Biochemist: The target is a cupin domain-containing protein from Actinomycetota, possibly just one domain of it: MPEARLENGIPRTAGWFVVNARDAPWMHNDMRSLCRFGGEGEAHFDDLGIGLYWIQPGKPMAMYHHEAGQEDFLVLRGRCLLVVEGQERLLETWDLFHSPPRTPHTILATGDQPALILAVGARKEKGSVRYPADETARRHGAGVDRDTASPDDAYARFGPPQAGPAPDIFRTS

The starting design is a 73-residue minibinder: GNEETRKELKELLKELSKIYFAQTDSGGVPDTLKDKAERLRKQFEKLYKEYKNNPELAEILQQVKDIVRFIRN

This is the structural model for those sequences.
């Protein structure tokens, strides 16, 4: 397998590559910063999605949802609150959360500091995402008012993300 | 005019951002949104070709271009 060609941290051709998170493509909003590794076309990751979430204090990484694919989350820094199947669980650095298919969940950063999460998802059926109404998720500002499959409904209150440099924790080490 | 074009680009940015969030919650752009994502991308490409040299629209054009780049159809 040849080495892929990278442009600004994004693979442009099929192949193996190494990219540091500080050089990867980051998107930011007031909720969190997200880096998803991989590219498009021949550089698309067919089997797994993998990325890093830098979540602002008190904010969710995503709206409470489930999908057909398994997801796994490793807390790399900070403390989080997991909302899963309507239940709450505190997560500490180095905790792994395994989310089987169709398990409704979200994770929020807690405390005064941002949290860092590695997220990995199996790429299965696209469009399987659902946003169930859940009182626990709603209490934390991370749930929809009514069951929906519509991202328009789920993310109506969020502004557009902007591209920008990696969070400072990646740039100073 | 520039004001009308800016409004069209802001609406594109809003709609593309919703698709961006949807794909981050799943394994890619949902099948139910693929036609919409392609239509919006083509609409942006037309606007980009026409206005890419207009300094008054440069910032919003770049914002939409960035979102389109992160939507992996």
């Amino acid at each position: 397998m040849p080495e892929a060609r990278l442009e600004n941290g994004i693979p442009r051709t099929a192949g193996w590559f190494v990219v540091n998170a500080r050089d990867a493509p980051w998107m930011h909003n007031d909720m969190r910063s997200l880096c998803r590794f991989g590219g498009e076309g021949e550089a698309h990751f067919d089997d797994l999605g993998i990325g890093l979430y830098w979540i602002q204090p008190g904010k969710p990484m995503a709206m409470y949802h489930h999908e057909a694919g398994q997801e796994d989350f490793l807390v790399l820094r900070g403390r989080c609150l997991l909302v899963v199947e309507g239940q709450e669980r505190l997560l500490e650095t180095w905790d792994l959360f395994h989310s089987p298919p169709r398990t409704p969940h979200t994770i929020l950063a807690t405390g005064d500091q941002p949290a860092l999460i590695l997220a990995v998802g199996a790429r299965k059926e696209k469009g399987s995402v659902r946003y169930p109404a859940d009182e626990t998720a709603r209490r934390h500002g991370a749930g929809v008012d009514r069951d929906t499959a519509s991202p328009d409904d789920a993310y109506a209150r969020f502004g557009p993300p902007q591209a920008g440099p990696a969070p400072d924790i990646f740039r100073t080490s | 005019g520039n004001e009308e074009t800016r409004k069209e680009l802001k609406e594109l940015l809003k709609e593309l951002s919703k698709i961006y969030f949807a794909q981050t919650d799943s394994g890619g752009v949902p099948d139910t949104l693929k036609d919409k994502a392609e239509r919006l991308r083509k609409q942006f490409e037309k606007l980009y070709k026409e206005y890419k040299n207009n300094p008054e629209l440069a910032e919003i054009l770049q914002q939409v271009k960035d979102i389109v780049r992160f939507i992996r159809n």

How does it sit?

Structural biologist: The structures and every change in binding are predictions, not measurements. On binder helix 1, L13 and S17 rest on target P160, Y20 meets target M27 and P161, and F21 lies against target Y155, F158 and P161. In the following loop, D25 hydrogen-bonds to target H65, Y131 and Y155. Helix 3 sets I67 and F70 against target M27.

Biochemist: What does Q63L do in helix 3?

Structural biologist: It ranks about the same, so the starting design remains the current lead. Glutamine only grazes target Q162, whereas leucine packs against it, but the closer contact brings no evident gain.

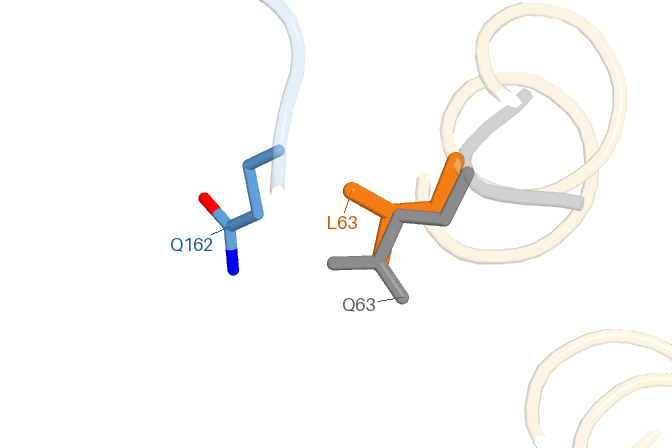
Q63L beside target Q162, with the old side chain gray, the new one orange and target residues blue. Each close-up shows one of several predicted models, with close polar atoms joined by dashes; the text counts only contacts that most of the models share.

Biochemist: And S17F, in helix 1?

Structural biologist: That is predicted to weaken binding and is dropped. Serine fits against target P160, while phenylalanine cannot be placed reliably. The rigid ring may be hard to accommodate there.

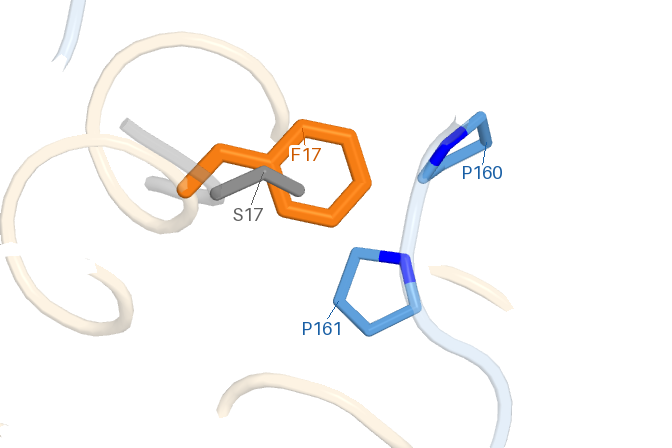
S17F with target P160 and P161.

Biochemist: What about N73Y, at the binder's C-terminus?

Structural biologist: The ranking hardly moves, and asparagine stays. It only brushes target K126, and tyrosine only brushes target E40, so neither seems to contribute much in this pose.

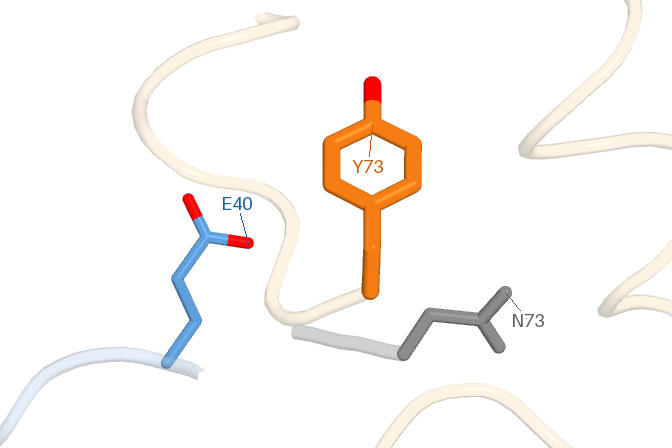
N73Y with target E40.

Biochemist: How does F21W fare in helix 1?

Structural biologist: It is predicted to be harmless, but is not kept. Tryptophan preserves the packing on target Y155, F158 and P161 and also reaches N29, M31 and R32. There appears to be room for a larger aromatic, though no reward for filling it.

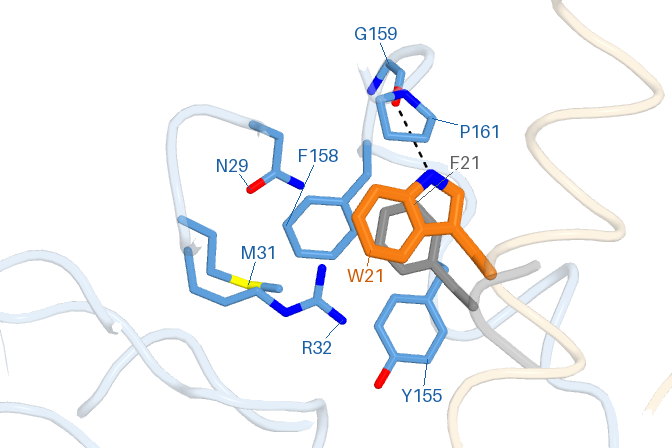
F21W among target N29, M31, R32, Y155, F158 and P161.

Biochemist: What happens with S17M?

Structural biologist: It ranks level with the current lead, so serine stays. Methionine also rests on target P160. Elsewhere, binder D66 gains a hydrogen bond to the backbone of target A163, and binder F21 loses target P161. Perhaps a flexible chain can adapt here where a ring cannot.

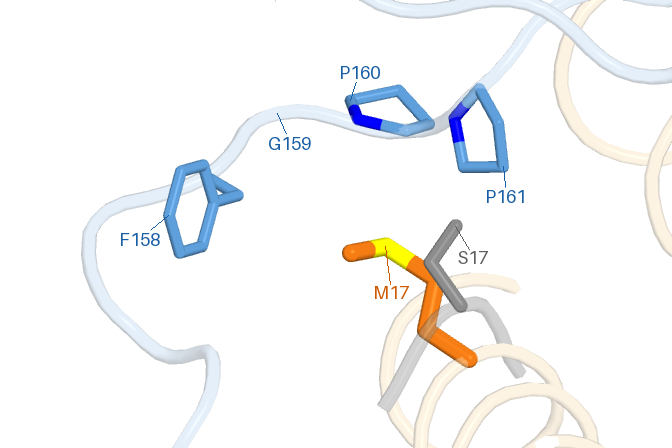
S17M with target F158 through P161.

Biochemist: And I67Y, in helix 3?

Structural biologist: By the model, that design is less likely to bind, and it is set aside. Isoleucine nestles against target M27 and P161, both nonpolar. Tyrosine's placement is uncertain, so I can only suggest that its longer, polar-tipped side chain suits that patch poorly.

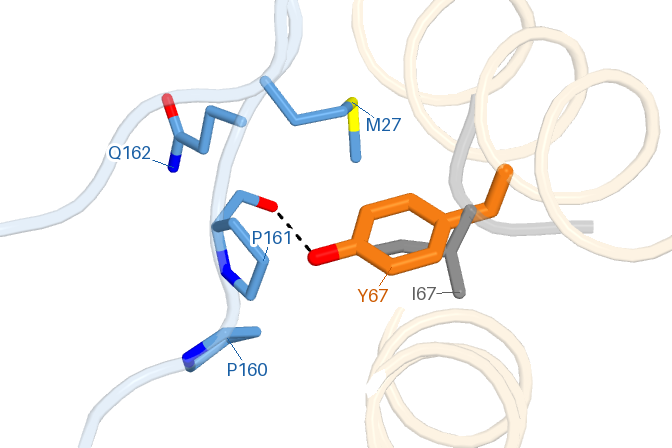
I67Y with target M27, P160, P161 and Q162.

Biochemist: What does R72F do, further along that helix?

Structural biologist: It is predicted to strengthen binding, and this design becomes the current lead. Arginine hydrogen-bonds to the backbone of target G38, but holds its positive charge near target R36. Phenylalanine merely skims target E40, so the benefit probably comes from relieving repulsion. Binder F70 now packs against target R36 and L34, and binder Y20 also reaches L34, although F70 loses target P25 and binder F21 loses target P161.

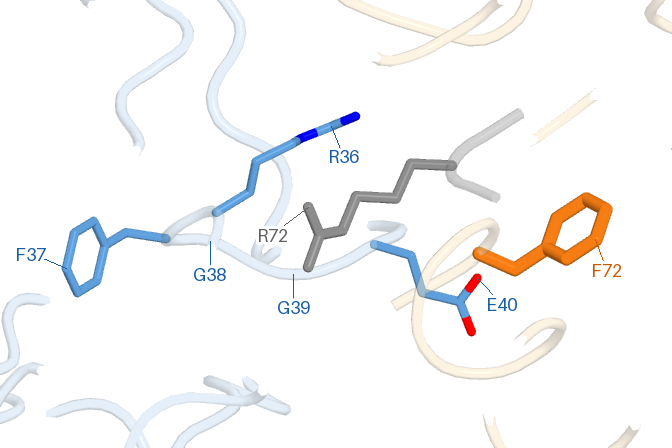
R72F with target R36 through E40.

Biochemist: How about F70I, also in helix 3?

Structural biologist: Predicted binding is essentially unchanged, and phenylalanine stays. Its ring covers target M27, L34 and R36, while isoleucine covers P25 and M27. Binder Y20 loses target L34, and binder Q23 gains a hydrogen bond to target E40. A smaller hydrophobic residue seems adequate.

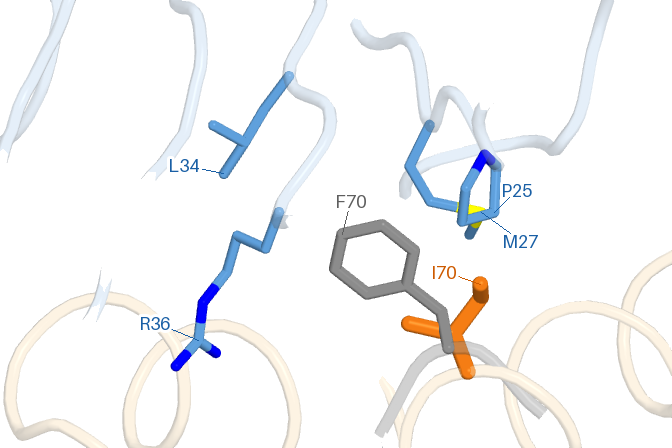
F70I with target P25, M27, L34 and R36.

Biochemist: And Y20R, in helix 1?

Structural biologist: It ranks far worse and is discarded. Tyrosine lies across the nonpolar surface of target M27, L34 and P161. Arginine keeps M27 and contacts target R36, including through a backbone hydrogen bond, but that brings two positive charges together. The binder shifts, with L13 and S17 leaving target P160. Repulsion and lost packing are both plausible causes.

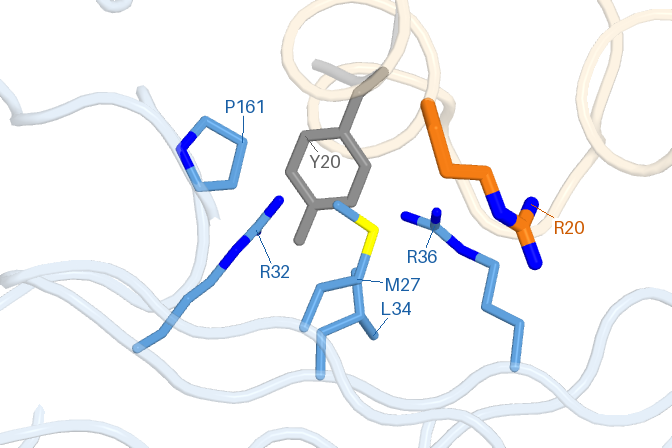
Y20R with target M27, R32, L34, R36 and P161.

Biochemist: What about its neighbour, with F21K?

Structural biologist: That is predicted to weaken binding greatly, so F21 stays. In the current lead, the ring packs against target R32, Y155 and F158. Lysine hydrogen-bonds to the backbones of Y155 and F158 but packs only against Y155, and binder Y20 loses target M27 and L34. Those polar bonds apparently cannot replace an aromatic face.

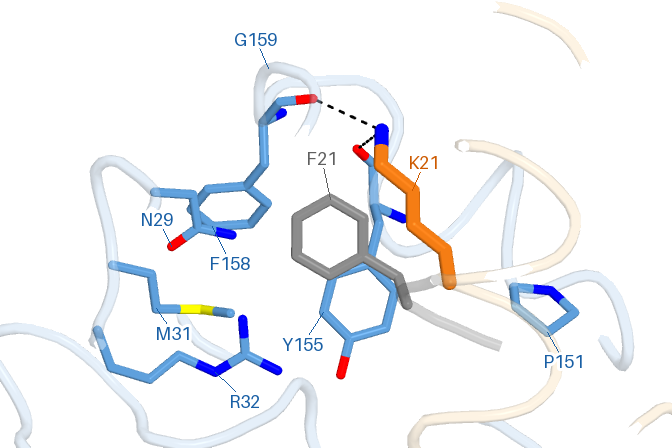
F21K with target residues including R32, Y155 and F158.

Biochemist: How does F70L compare?

Structural biologist: It ranks about the same and is not adopted. Leucine trades the ring's contacts with target M27, L34 and R36 for I10 and P25. The binder moves, so that its K14 and K18 take over target P160 from L13 and S17. The model seems to tolerate either arrangement.

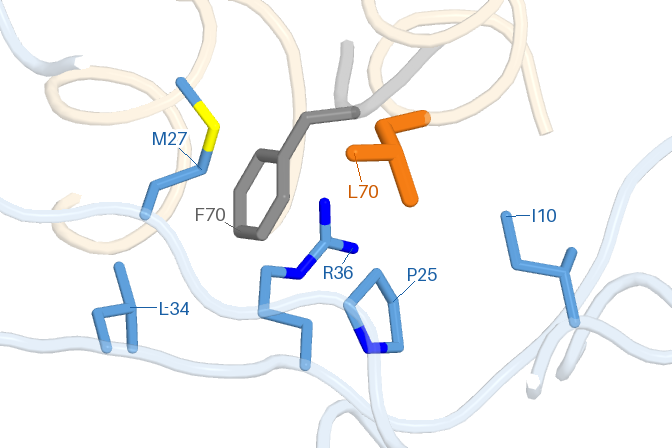
F70L with target I10, P25, M27, L34 and R36.

Biochemist: What does P30A do, in the loop after helix 1?

Structural biologist: This design is more likely to bind, by the model, and becomes the current lead, with R72F retained. Proline has no consistent target contact, whereas alanine settles against target S128 and V129. Binder K18 gains target P151 and Y155, while binder D25 gives up packing on target H65 and a hydrogen bond to Y131. Proline restricts the backbone, so removing it may let the loop seat differently.

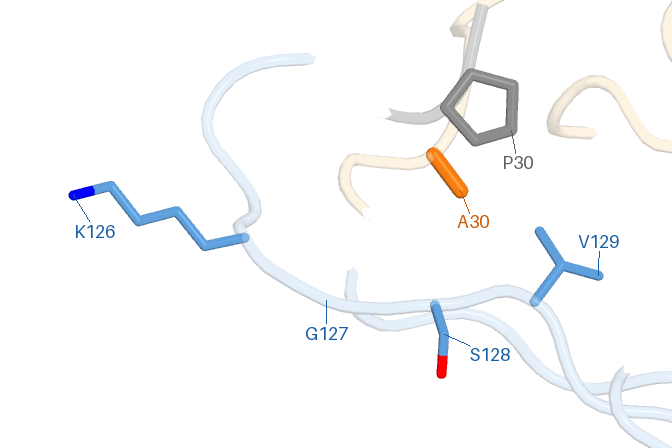
P30A with target K126 through V129.

Biochemist: And N73I, at the C-terminus?

Structural biologist: It is predicted to be harmless and is not carried forward. Asparagine now hydrogen-bonds to the backbones of target R36, G38 and G39. Isoleucine loses those bonds but still lies against both glycines, suggesting that the bonds add little overall.

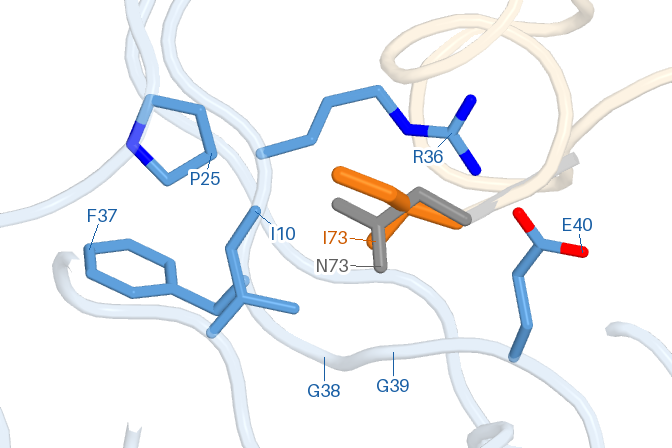
N73I with target I10, P25 and R36 through E40.

Biochemist: What about T24Y, just after helix 1?

Structural biologist: That mutation is predicted to be very harmful, and threonine stays. It sits against target E67, with its backbone hydrogen-bonded to target R36. Tyrosine instead packs against target L34 and R36. Binder D25 regains its earlier contacts with target H65 and Y131, while binder K18 loses target P151 and Y155. The bulky ring may undo the seating that comes with P30A.

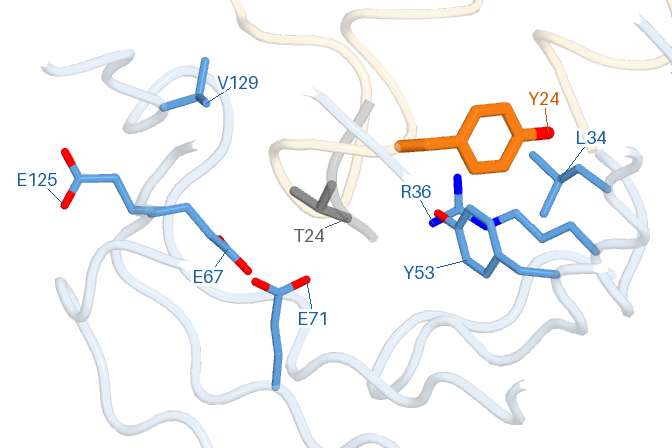
T24Y with target residues including L34, R36 and E67.

Biochemist: How does K36R fare in binder helix 2?

Structural biologist: It ranks better and joins R72F and P30A in the current lead. Both lysine and arginine form a salt bridge with target D152. Elsewhere, binder D25 gains a backbone hydrogen bond to target R36, while binder F21 loses one to target Y155, along with its contact with P161. Arginine's broad, flat tip may pair better with the carboxylate, but the contacts do not clearly explain the gain.

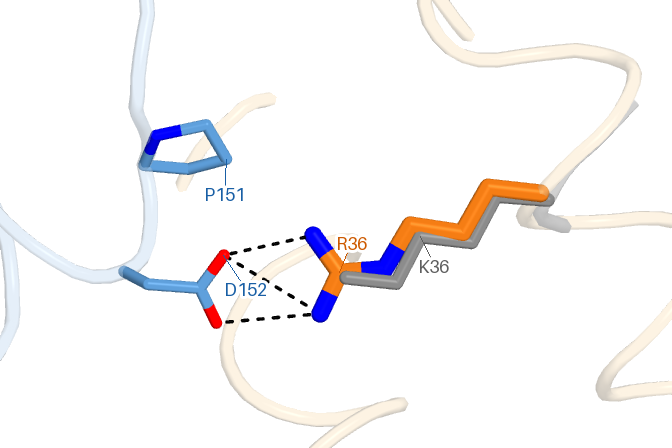
Binder K36R with target P151 and D152.

Biochemist: And V29A, in the loop before helix 2?

Structural biologist: There is no appreciable change in rank, so valine remains. It scarcely reaches target K126, while alanine rests against target V129. Binder D25 gains a salt bridge with target R36, but binder Y20 loses its hold on target R32. The gains and losses may cancel.

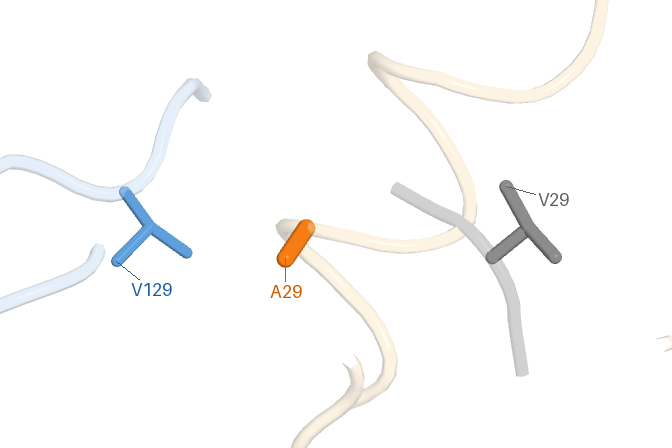
V29A with target V129, the old binder laid onto the new pose.

Biochemist: What does A30P do in the current lead?

Structural biologist: Restoring proline is predicted to weaken binding, so alanine stays. The contact moves from target S128 to G127, the binder repositions, and its K18 loses hydrogen bonds to the backbones of target Y155 and F158. This agrees with the idea that proline constrains the loop unfavorably.

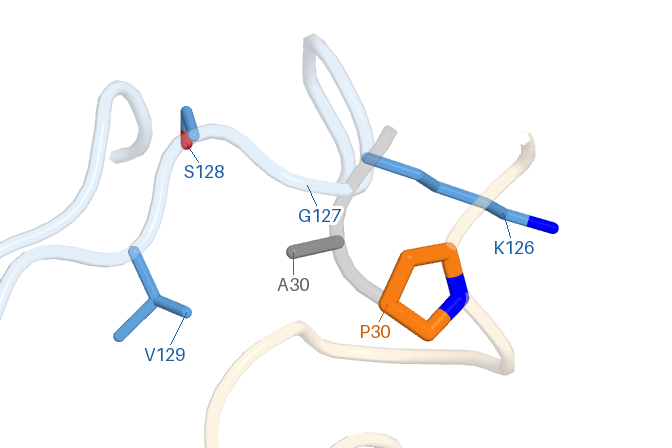
A30P with target K126 through V129.

Biochemist: And N73I, now alongside K36R?

Structural biologist: Again it ranks about the same and is not kept. Asparagine touches target G39, and isoleucine adds target G38 and a backbone hydrogen bond to target R123. However, binder D25 and T32 lose backbone hydrogen bonds to the target, which may offset that.

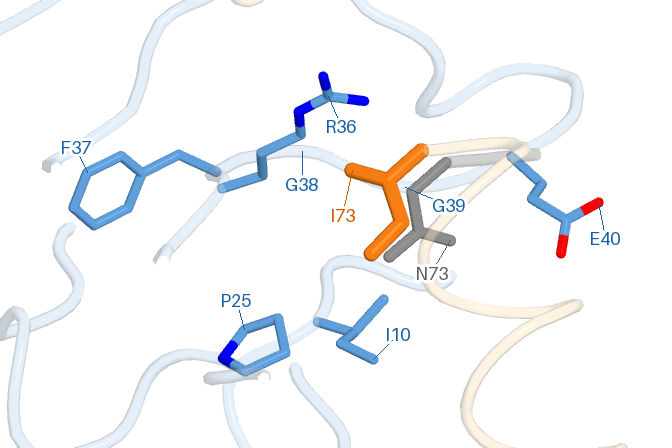
N73I beside target I10, P25 and R36 through E40.

Biochemist: Which design ranks highest overall?

Structural biologist: The one carrying P30A, K36R and R72F. It ranks far better than the start, and its interface is predicted with confidence: GNEETRKELKELLKELSKIYFAQTDSGGVADTLKDRAERLRKQFEKLYKEYKNNPELAEILQQVKDIVRFIFN

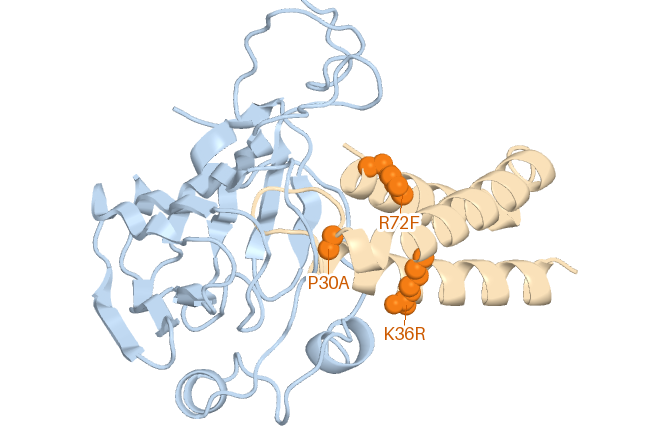
The whole final complex, with the target pale blue, the binder pale orange and side chains that differ from the start as orange spheres.

Biochemist: So what does this target want from a binder?

Structural biologist: The predictions favor an aromatic pair on helix 1. Binder Y20 covers target M27, L34 and P161, and phenylalanine or tryptophan at 21 meets target Y155 and F158. Nearby, they favor serine or methionine at binder 17 against target P160, and isoleucine at 67 against target M27 and P161. Binder position 70 accepts phenylalanine, isoleucine or leucine, while 29, 63 and 73 tolerate the mutations tried.

In the binder's loop, they favor threonine at 24 and alanine at 30. In that arrangement, binder D25 hydrogen-bonds to target H65 and H105, and binder K18 on helix 1 engages target Y155, though no mutation tests either directly. Arginine is preferred to lysine at binder 36, opposite target D152, and phenylalanine to arginine at 72.

By the model, the things to avoid are positive charge near target R36, from binder position 20 or 72, lysine at 21, the bulky rings tried at 17, 24 and 67, and proline at 30.